Q: The target is Immunity protein 53 from an unclassified Pelosinus, possibly just one domain of it.

Target sequence: MNVIKLLEEWYISNCEGDWEHDWNVKIQSVDMLGWLISINLVDTRVDGKEFPVYKVERSVDDWVHCKVENSIFNGSGGAGNLEEILIVFITWLVKVDKNFRKKK

Starting minibinder, 78 residues: NKKKKKKKKKKKRRLKRMIVQLNEQKNKIEFQKEVLELQKPKSVRSMSPAQRKARLKILSAQEKVVDKMIAEAEKQLQ

Folding the sequences together gives this model.
């Protein structure tokens, strides 16, 4: 599964109806040697869908915490876990956005 | 009448954008607090308890300011 390509495709699908909306995806490395991913869900097909909190702590430096709050997906994790944060988001997205990818 | 309706719609979009940005700032603050509390990076683990507590106090004060700004922006959106 290529989560970068899937994220790109989902982003494009949200822009197809109205290019004037300000949808954004932010991926940041943070001072404390980890990743923070913020995805604005406002006015997307998944806005308001329930996201089961994902929290995994495998070690002090190896952890992932993802939640949706205030219509924003917030994924954070240790330095080696950028891809896992994206996998968590995309897996949820495919599950709750029935029109994404399933009609192909 | 159309001018007034267009101005109101543009103001609503600007407010929604600002609320998203403020929530992103809040999420970053929450992440930083979580990292400090769990002592995840080695640089955090080498802090004295007093240094860590002081930094958490600063982040909490910043969070209160952001919360107030979100509440004010949401009130204006109504």
């Amino acid at each position: 599964m290529n989560v970068i390509k899937l994220l790109e495709e989902w982003y494009i699908s949200n822009c197809e109806g109205d290019w004037e909306h300000d949808w954004n995806v932010k991926i940041q490395s943070v001072d404390m040697l980890g990743w923070l991913i913020s995805i604005n869900l406002v006015d997307t097909r998944v806005d308001g869908k329930e996201f089961p909190v994902y929290k995994v702590e495998r070690s002090v430096d190896d952890w992932v915490h993802c939640k949706v709050e205030n219509s924003i997906f917030n994924g954070s994790g240790g330095a080696g876990n950028l891809e896992e944060i994206l996998i968590v988001f995309i897996t949820w997205l495919v599950k709750v956005d029935k029109n994404f990818r399933k009609k192909k | 009448n159309k001018k007034k309706k267009k101005k109101k719609k543009k103001k609503k979009r600007r407010l929604k954008r600002m609320i998203v940005q403020l929530n992103e700032q809040k999420n970053k603050i929450e992440f930083q607090k979580e990292v400090l509390e769990l002592q995840k990076p080695k640089s955090v683990r080498s802090m004295s308890p007093a240094q860590r507590k002081a930094r958490l106090k600063i982040l909490s004060a910043q969070e209160k300011v952001v919360d107030k700004m979100i509440a004010e922006a949401e009130k204006q959106l109504q």

How does this design sit on the target?

A: The prediction cannot place it reliably. Every structure and effect on binding here is computed rather than measured.

Q: What happens with the binder changes E24Q, N27S, V35L and K42R?

A: Computed binding goes up, and this design becomes the incumbent, the best so far. The first helix now settles on the target: its Gln24 hydrogen-bonds to target Asn40 and the Ser71 backbone, its Ser27 bonds to target Asn70, and its Leu35 rests against target Trp63, His65 and Ser76. In the second helix, Arg42 forms a salt bridge with target Asp61. No single change can take the credit.

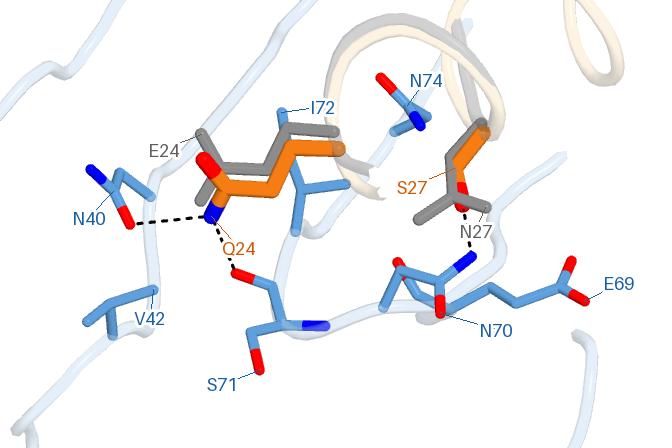
E24Q and N27S near target Asn40, Asn70 and Ile72, with the old binder overlaid on the new pose, old side chains gray, new ones orange and target residues blue. Throughout, dashed lines are the polar contacts of just the one model drawn; the discussion ignores those that don't recur across predictions.

Q: What about N23Y, Q32R and L38V?

A: The design underperforms in silico. In the incumbent, binder Asn23 touches target Asn70, binder Leu38 grazes target His65, and binder Gln32 has no steady partner. The variant has no reliable placement, and the responsible change is unclear.

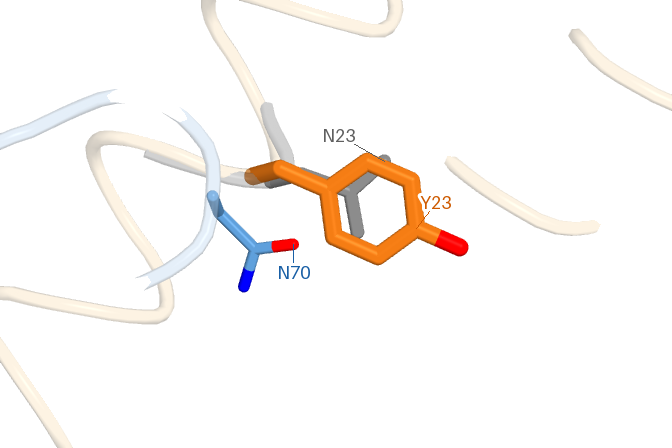
N23Y beside target Asn70, overlaid on the incumbent's pose.

Q: And F31K with P41V?

A: Computed binding falls sharply, and the pose becomes uncertain. Binder Phe31 lies across target Leu36, His65, Lys67, Asn74, Gly75 and Ser76, while binder Pro41, in a loop, touches target Met32. A flexible, charged lysine probably cannot cover those strands as a ring does, though either change may contribute.

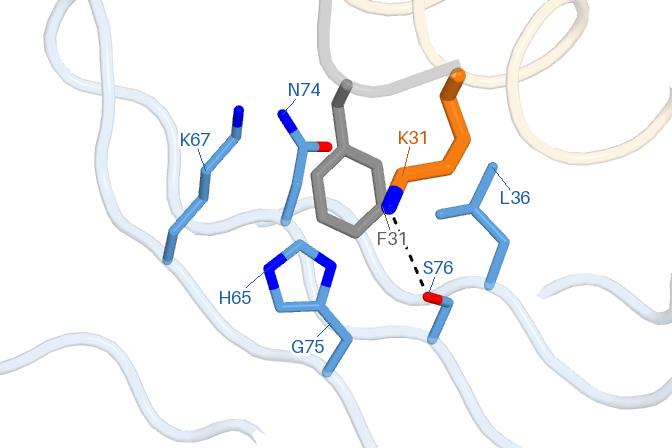
F31K among target Leu36, His65, Lys67 and Asn74.

Q: What does N23D do alone?

A: It is predicted to be damaging. The binder's neutral amide against target Asn70 becomes a carboxylate, and no dependable pose remains. The shapes are similar, so charge or the lost hydrogen-bond donor may matter.

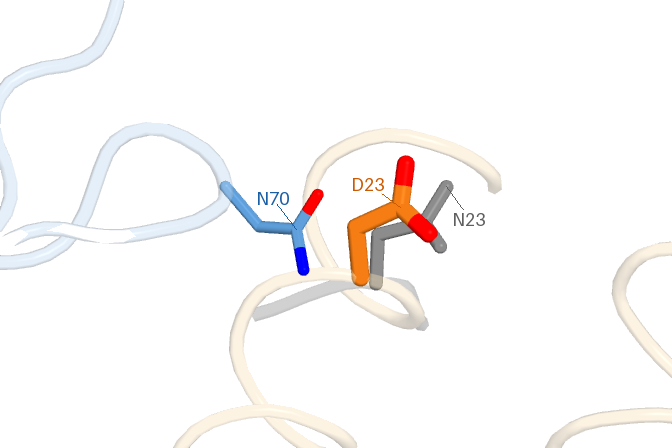
N23D beside target Asn70, overlaid on the incumbent's pose.

Q: How do K11R, K28E and K40M fare?

A: This design outperforms the incumbent in silico and replaces it. Binder Lys28 sits near the like charge of target Lys26; Glu28 instead forms a salt bridge with it and hydrogen-bonds to target Gln28 and Ser38. Binder Met40 trades lysine's contacts with target Glu57 and Trp63 for packing against Lys55, while binder position 11 stays unengaged. Turning repulsion into attraction plausibly helps, but the changes come together and the pose shifts.

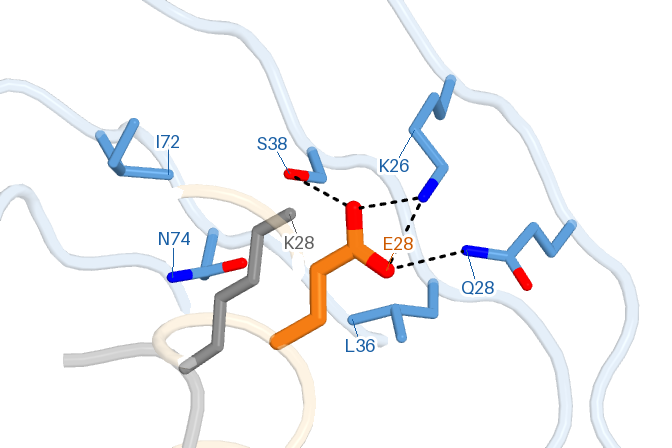
K28E with target Lys26, Gln28 and Ser38.

Q: What of Q24V, L35E, P41Q and R42M?

A: The design is far inferior by the score, with no settled pose. Valine cannot make binder Gln24's side-chain hydrogen bonds to target Asn24, Ser38 and Asn40, and glutamate puts charge where binder Leu35 meets target Leu33 and His65. Binder Pro41, against target Trp63, and binder Arg42, whose backbone bonds to target Glu57, are replaced too, so the cause is uncertain.

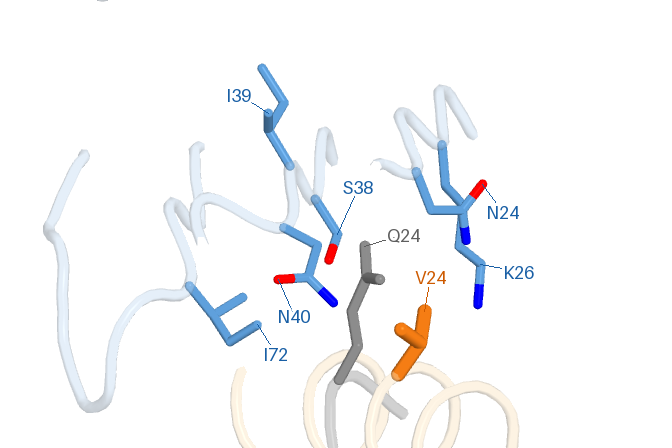
Q24V near target Asn24, Ser38 and Asn40, overlaid on the incumbent's pose.

Q: And P41G by itself?

A: It is predicted to be advantageous and is kept. Proline presses against target Trp63, whereas glycine only brushes Trp63 and Val60. Elsewhere, binder Arg13 gains a salt bridge with target Glu20, and binder Glu34 a hydrogen bond to target His65. A more flexible loop may let the helix seat better.

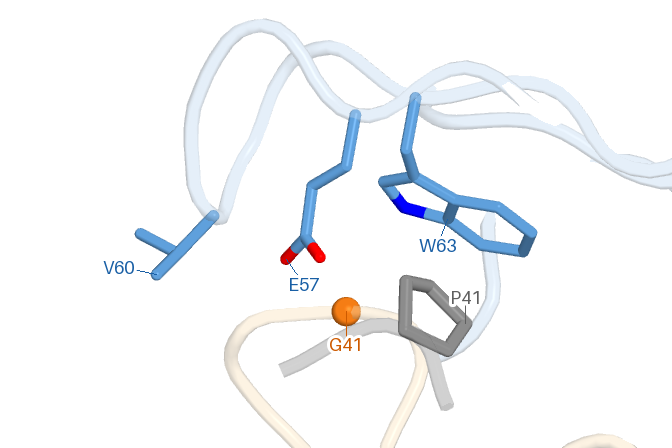
P41G near target Glu57, Val60 and Trp63.

Q: What does K53Q do?

A: Computed binding is about level, so the incumbent stays. Neither side chain at this third-helix position holds a target contact, although binder Arg13 loses its packing against target Glu20.

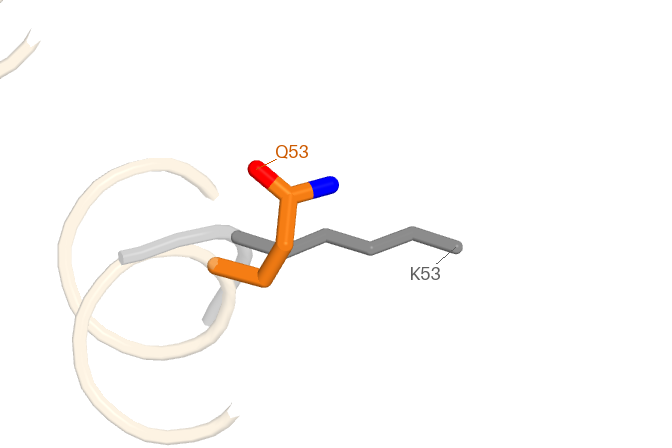
K53Q, with no target residue close enough to draw.

Q: How about R17E?

A: It underperforms badly in silico. Binder Arg17 lies against target Asp22, so glutamate brings like charges together, and repulsion is the likely cost. Binder Arg13 also loses its salt bridge to target Glu20, and binder Gln21 its hydrogen bond to target Asp22.

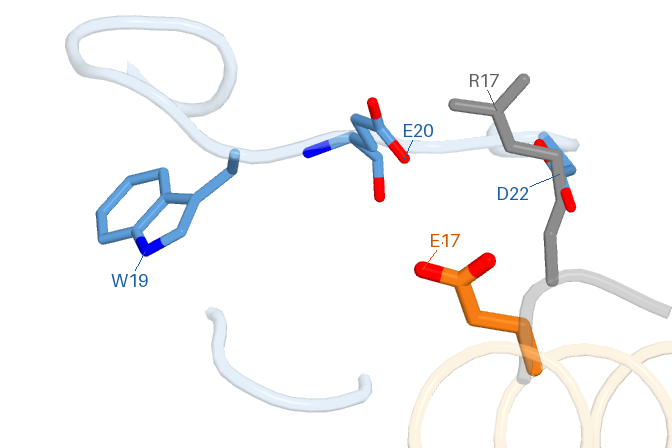
R17E near target Trp19, Glu20 and Asp22.

Q: And V20L?

A: It is predicted to be tolerated, with no clear gain, and is not adopted. Valine skims target Asp22 and Asn40; the longer leucine reaches target Val42, and its backbone hydrogen-bonds to target Asn40. Added contacts need not improve the score.

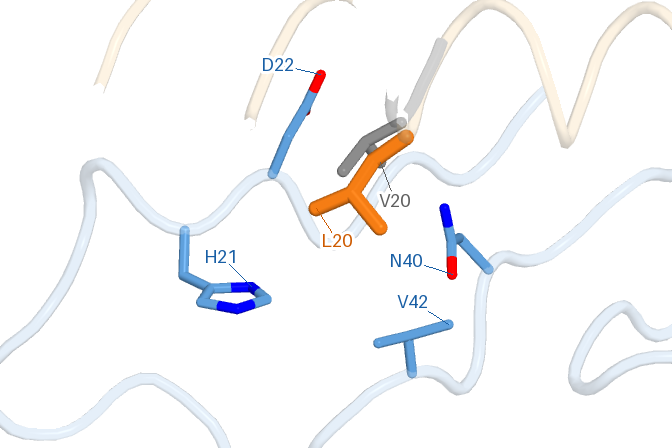
V20L near target Asp22, Asn40 and Val42.

Q: What follows from R17H, E28H and S43M?

A: Computed binding goes down. Binder His17 leaves target Asp22 and only grazes target His21. Binder His28 meets target Leu36 and Asn74 but lacks the salt bridge to Lys26. Binder Met43 still touches target Met32, without serine's hydrogen bond to its backbone. The lost charge pairing may explain the decline, though no change is isolated.

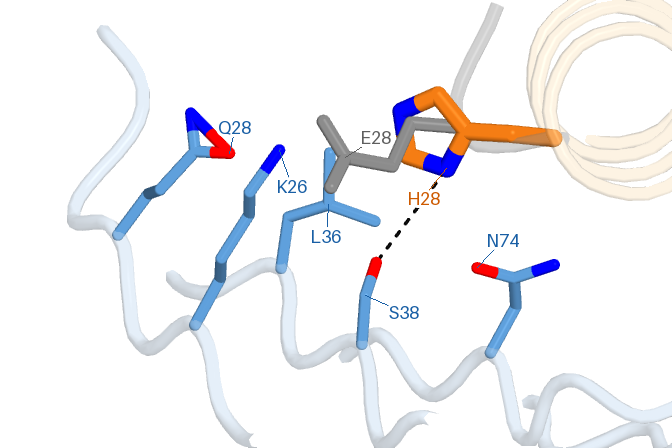
E28H among target Lys26, Leu36, Ser38 and Asn74.

Q: And V20L together with S43A?

A: The pair is superior by the score and is carried forward. Binder Leu20 again reaches target Val42, while binder Ala43 gives up serine's contacts with target Met32. Since V20L alone is neutral, S43A seems to matter, alone or in combination. The contacts do not explain why; alanine's preference for helices is one possibility.

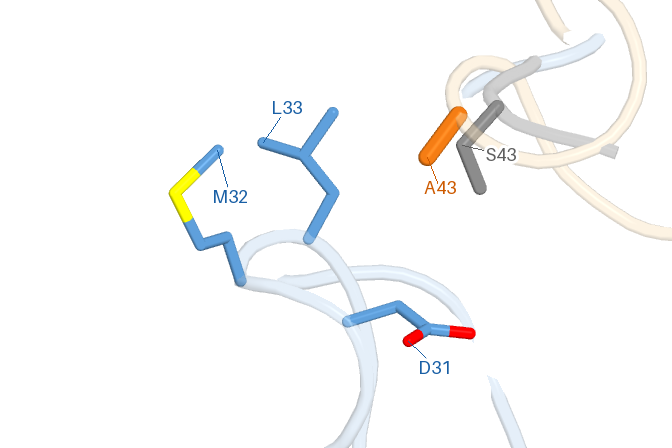
S43A near target Asp31, Met32 and Leu33.

Q: What does M40E do?

A: It is predicted to be very damaging. Binder Met40 nestles against target Lys55 and Trp63, whereas glutamate finds no lasting partner. Binder Arg42 also loses target Val60, and binder Glu34 its bond to target His65. A carboxylate probably suits neither the aromatic surface nor the acidic target residues nearby.

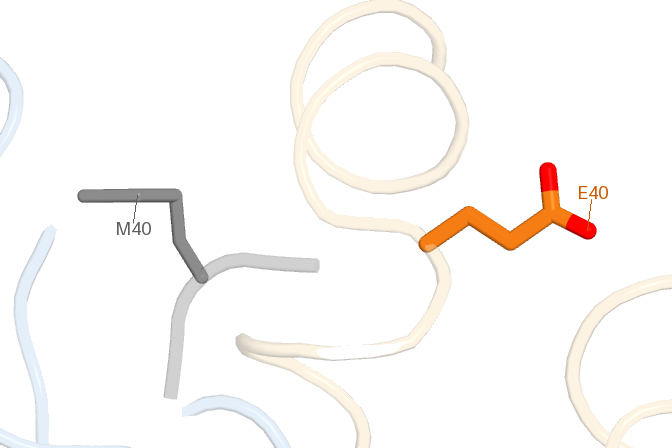
M40E, with the old binder overlaid on the new pose and no target residue close enough to draw.

Q: How do R13A, S27F and F31D fare?

A: Computed binding drops steeply, and the binder cannot be placed with confidence. The changes remove the side chains that pair with target Glu20, hydrogen-bond to target Asn74 and cover the patch around target Gly75, respectively. Any of these losses could contribute.

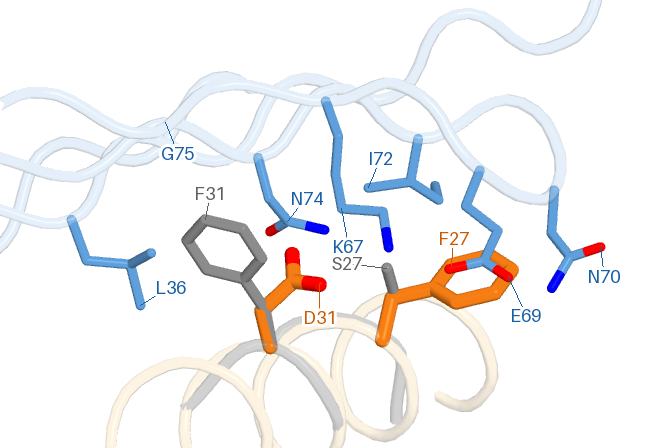
F31D and S27F near target Leu36, Ile72 and Asn74, overlaid on the incumbent's pose.

Q: What about L20P, E34D and L35R?

A: The design is much inferior by the score. Binder Pro20 keeps little of leucine's contact with target Val42 and may distort the helix. Binder Asp34 retains the salt bridge to target Lys67 but not the bond to His65. Binder Arg35 also leaves target His65, touching target Met32 and Trp63. Their separate costs are unknown.

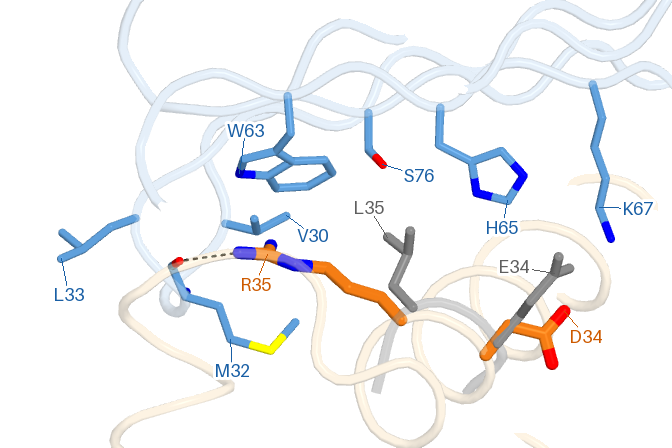
L35R and E34D near target Met32, Trp63, His65 and Lys67.

Q: And Q24L alone?

A: It underperforms in silico by a wide margin. Binder Gln24 hydrogen-bonds to the backbones of target Asn24 and Ser38, which leucine's side chain cannot do. Leucine lies against target Trp23 and Lys26 instead, and the pose shifts, breaking contacts with target Asp22. The amide appears to hold the helix in register.

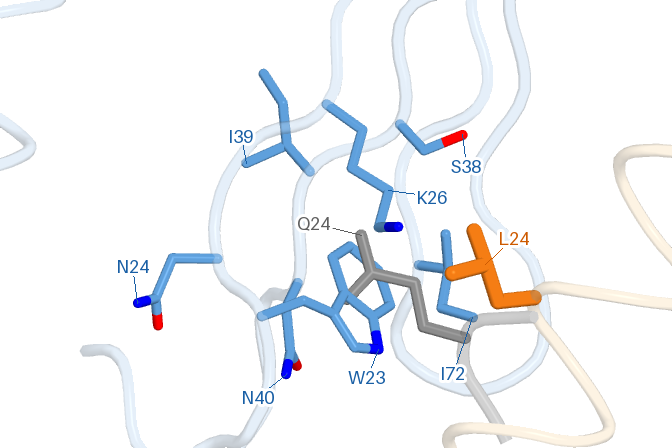
Q24L among target Trp23, Asn24, Lys26 and Ser38.

Q: What does L36I do?

A: Computed binding rises, giving a new incumbent. Binder Leu36 has no steady partner, but isoleucine meets target Met32, as binder Val44 and Arg55 now do, while binder Met40 loses target Lys55. The different branching may help gather side chains around the target's methionine.

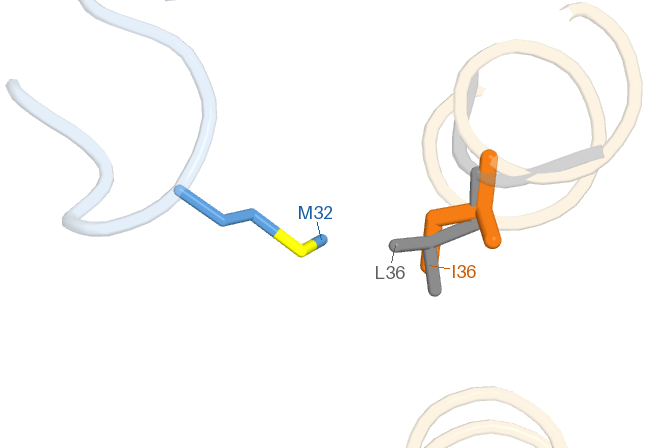
L36I beside target Met32.

Q: How about L20N with R45L?

A: The pair is predicted to be highly damaging. Binder Asn20 swaps packing against target Val42 for hydrogen bonds to target Trp23 and Asn40. Binder Leu45 still touches target Val60 but forfeits the salt bridge to Glu57. The pose shifts, and packing against target Glu20 and Asp22 is lost; the new bonds apparently do not compensate.

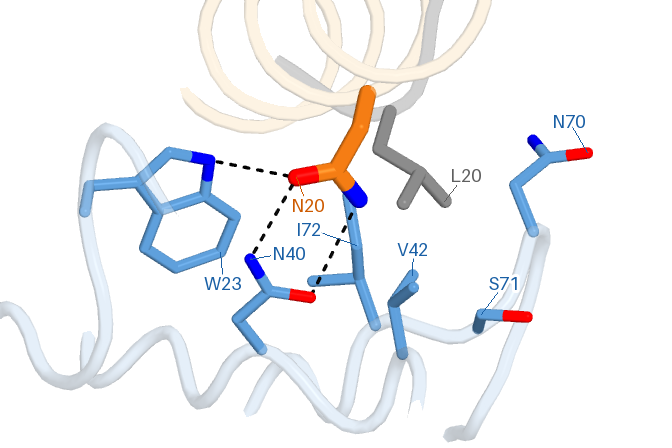
L20N near target Trp23, Asn40 and Val42, with the old binder overlaid on the new pose.

Q: And F31T with Q32L?

A: Computed binding goes far down. Of the broad patch under binder Phe31, threonine reaches only target Asn74. Binder position 32 moves from target Leu36 to Leu33, and binder Arg55 loses target Asp31 and Met32. Every design replacing Phe31 does much worse, which implicates the ring, though each carries other changes.

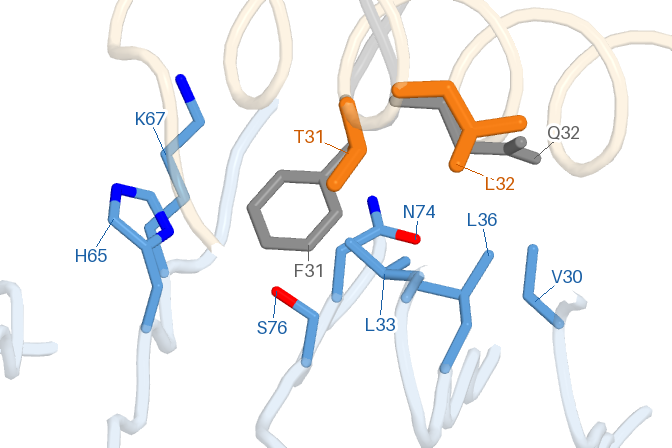
F31T and Q32L near target Leu33, Leu36, His65 and Asn74.

Q: Which design is best overall?

A: The incumbent carrying K11R, V20L, E24Q, N27S, K28E, V35L, L36I, K40M, P41G, K42R and S43A. It far outperforms the start in silico and has a confidently predicted interface.

Its sequence: NKKKKKKKKKRKRRLKRMILQLNQQKSEIEFQKELIELQMGRAVRSMSPAQRKARLKILSAQEKVVDKMIAEAEKQLQ

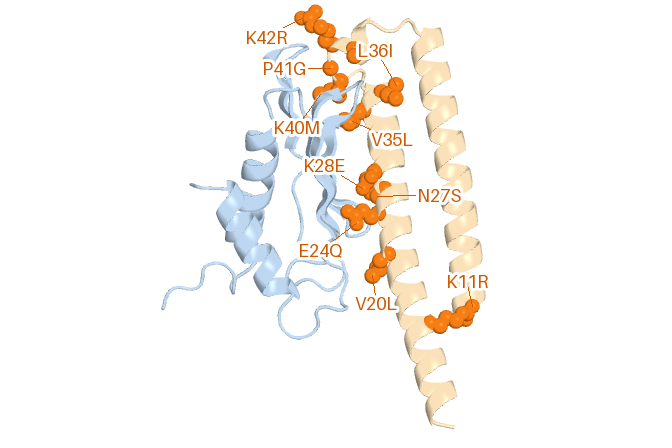
The whole final complex, with the target pale blue, the binder pale orange and side chains that differ from the start as orange spheres.

Q: What does this target want from a binder?

A: The predictions favor a helix laid across the target's strands. On the binder, that means an amide at 24 to bond with the target's backbone, an acid at 28 facing target Lys26, an aromatic ring at 31, and a nonpolar side chain at 35 against target Trp63 and His65.

Around that center, they favor nonpolar binder residues at 20, 36 and 40, meeting target Val42, Met32 and Trp63, with small Gly41 and Ala43 nearby in the binder. Binder arginines at 13, 17, 42, 45 and 55 face target Glu20, Asp22, Asp61, Glu57 and Asp31, respectively.

Single changes argue against acids at binder positions 17, 23 and 40 and against leucine at 24. Less certainly, the predictions also disfavor losing the ring at 31, placing charge at 35 or putting proline within the first helix.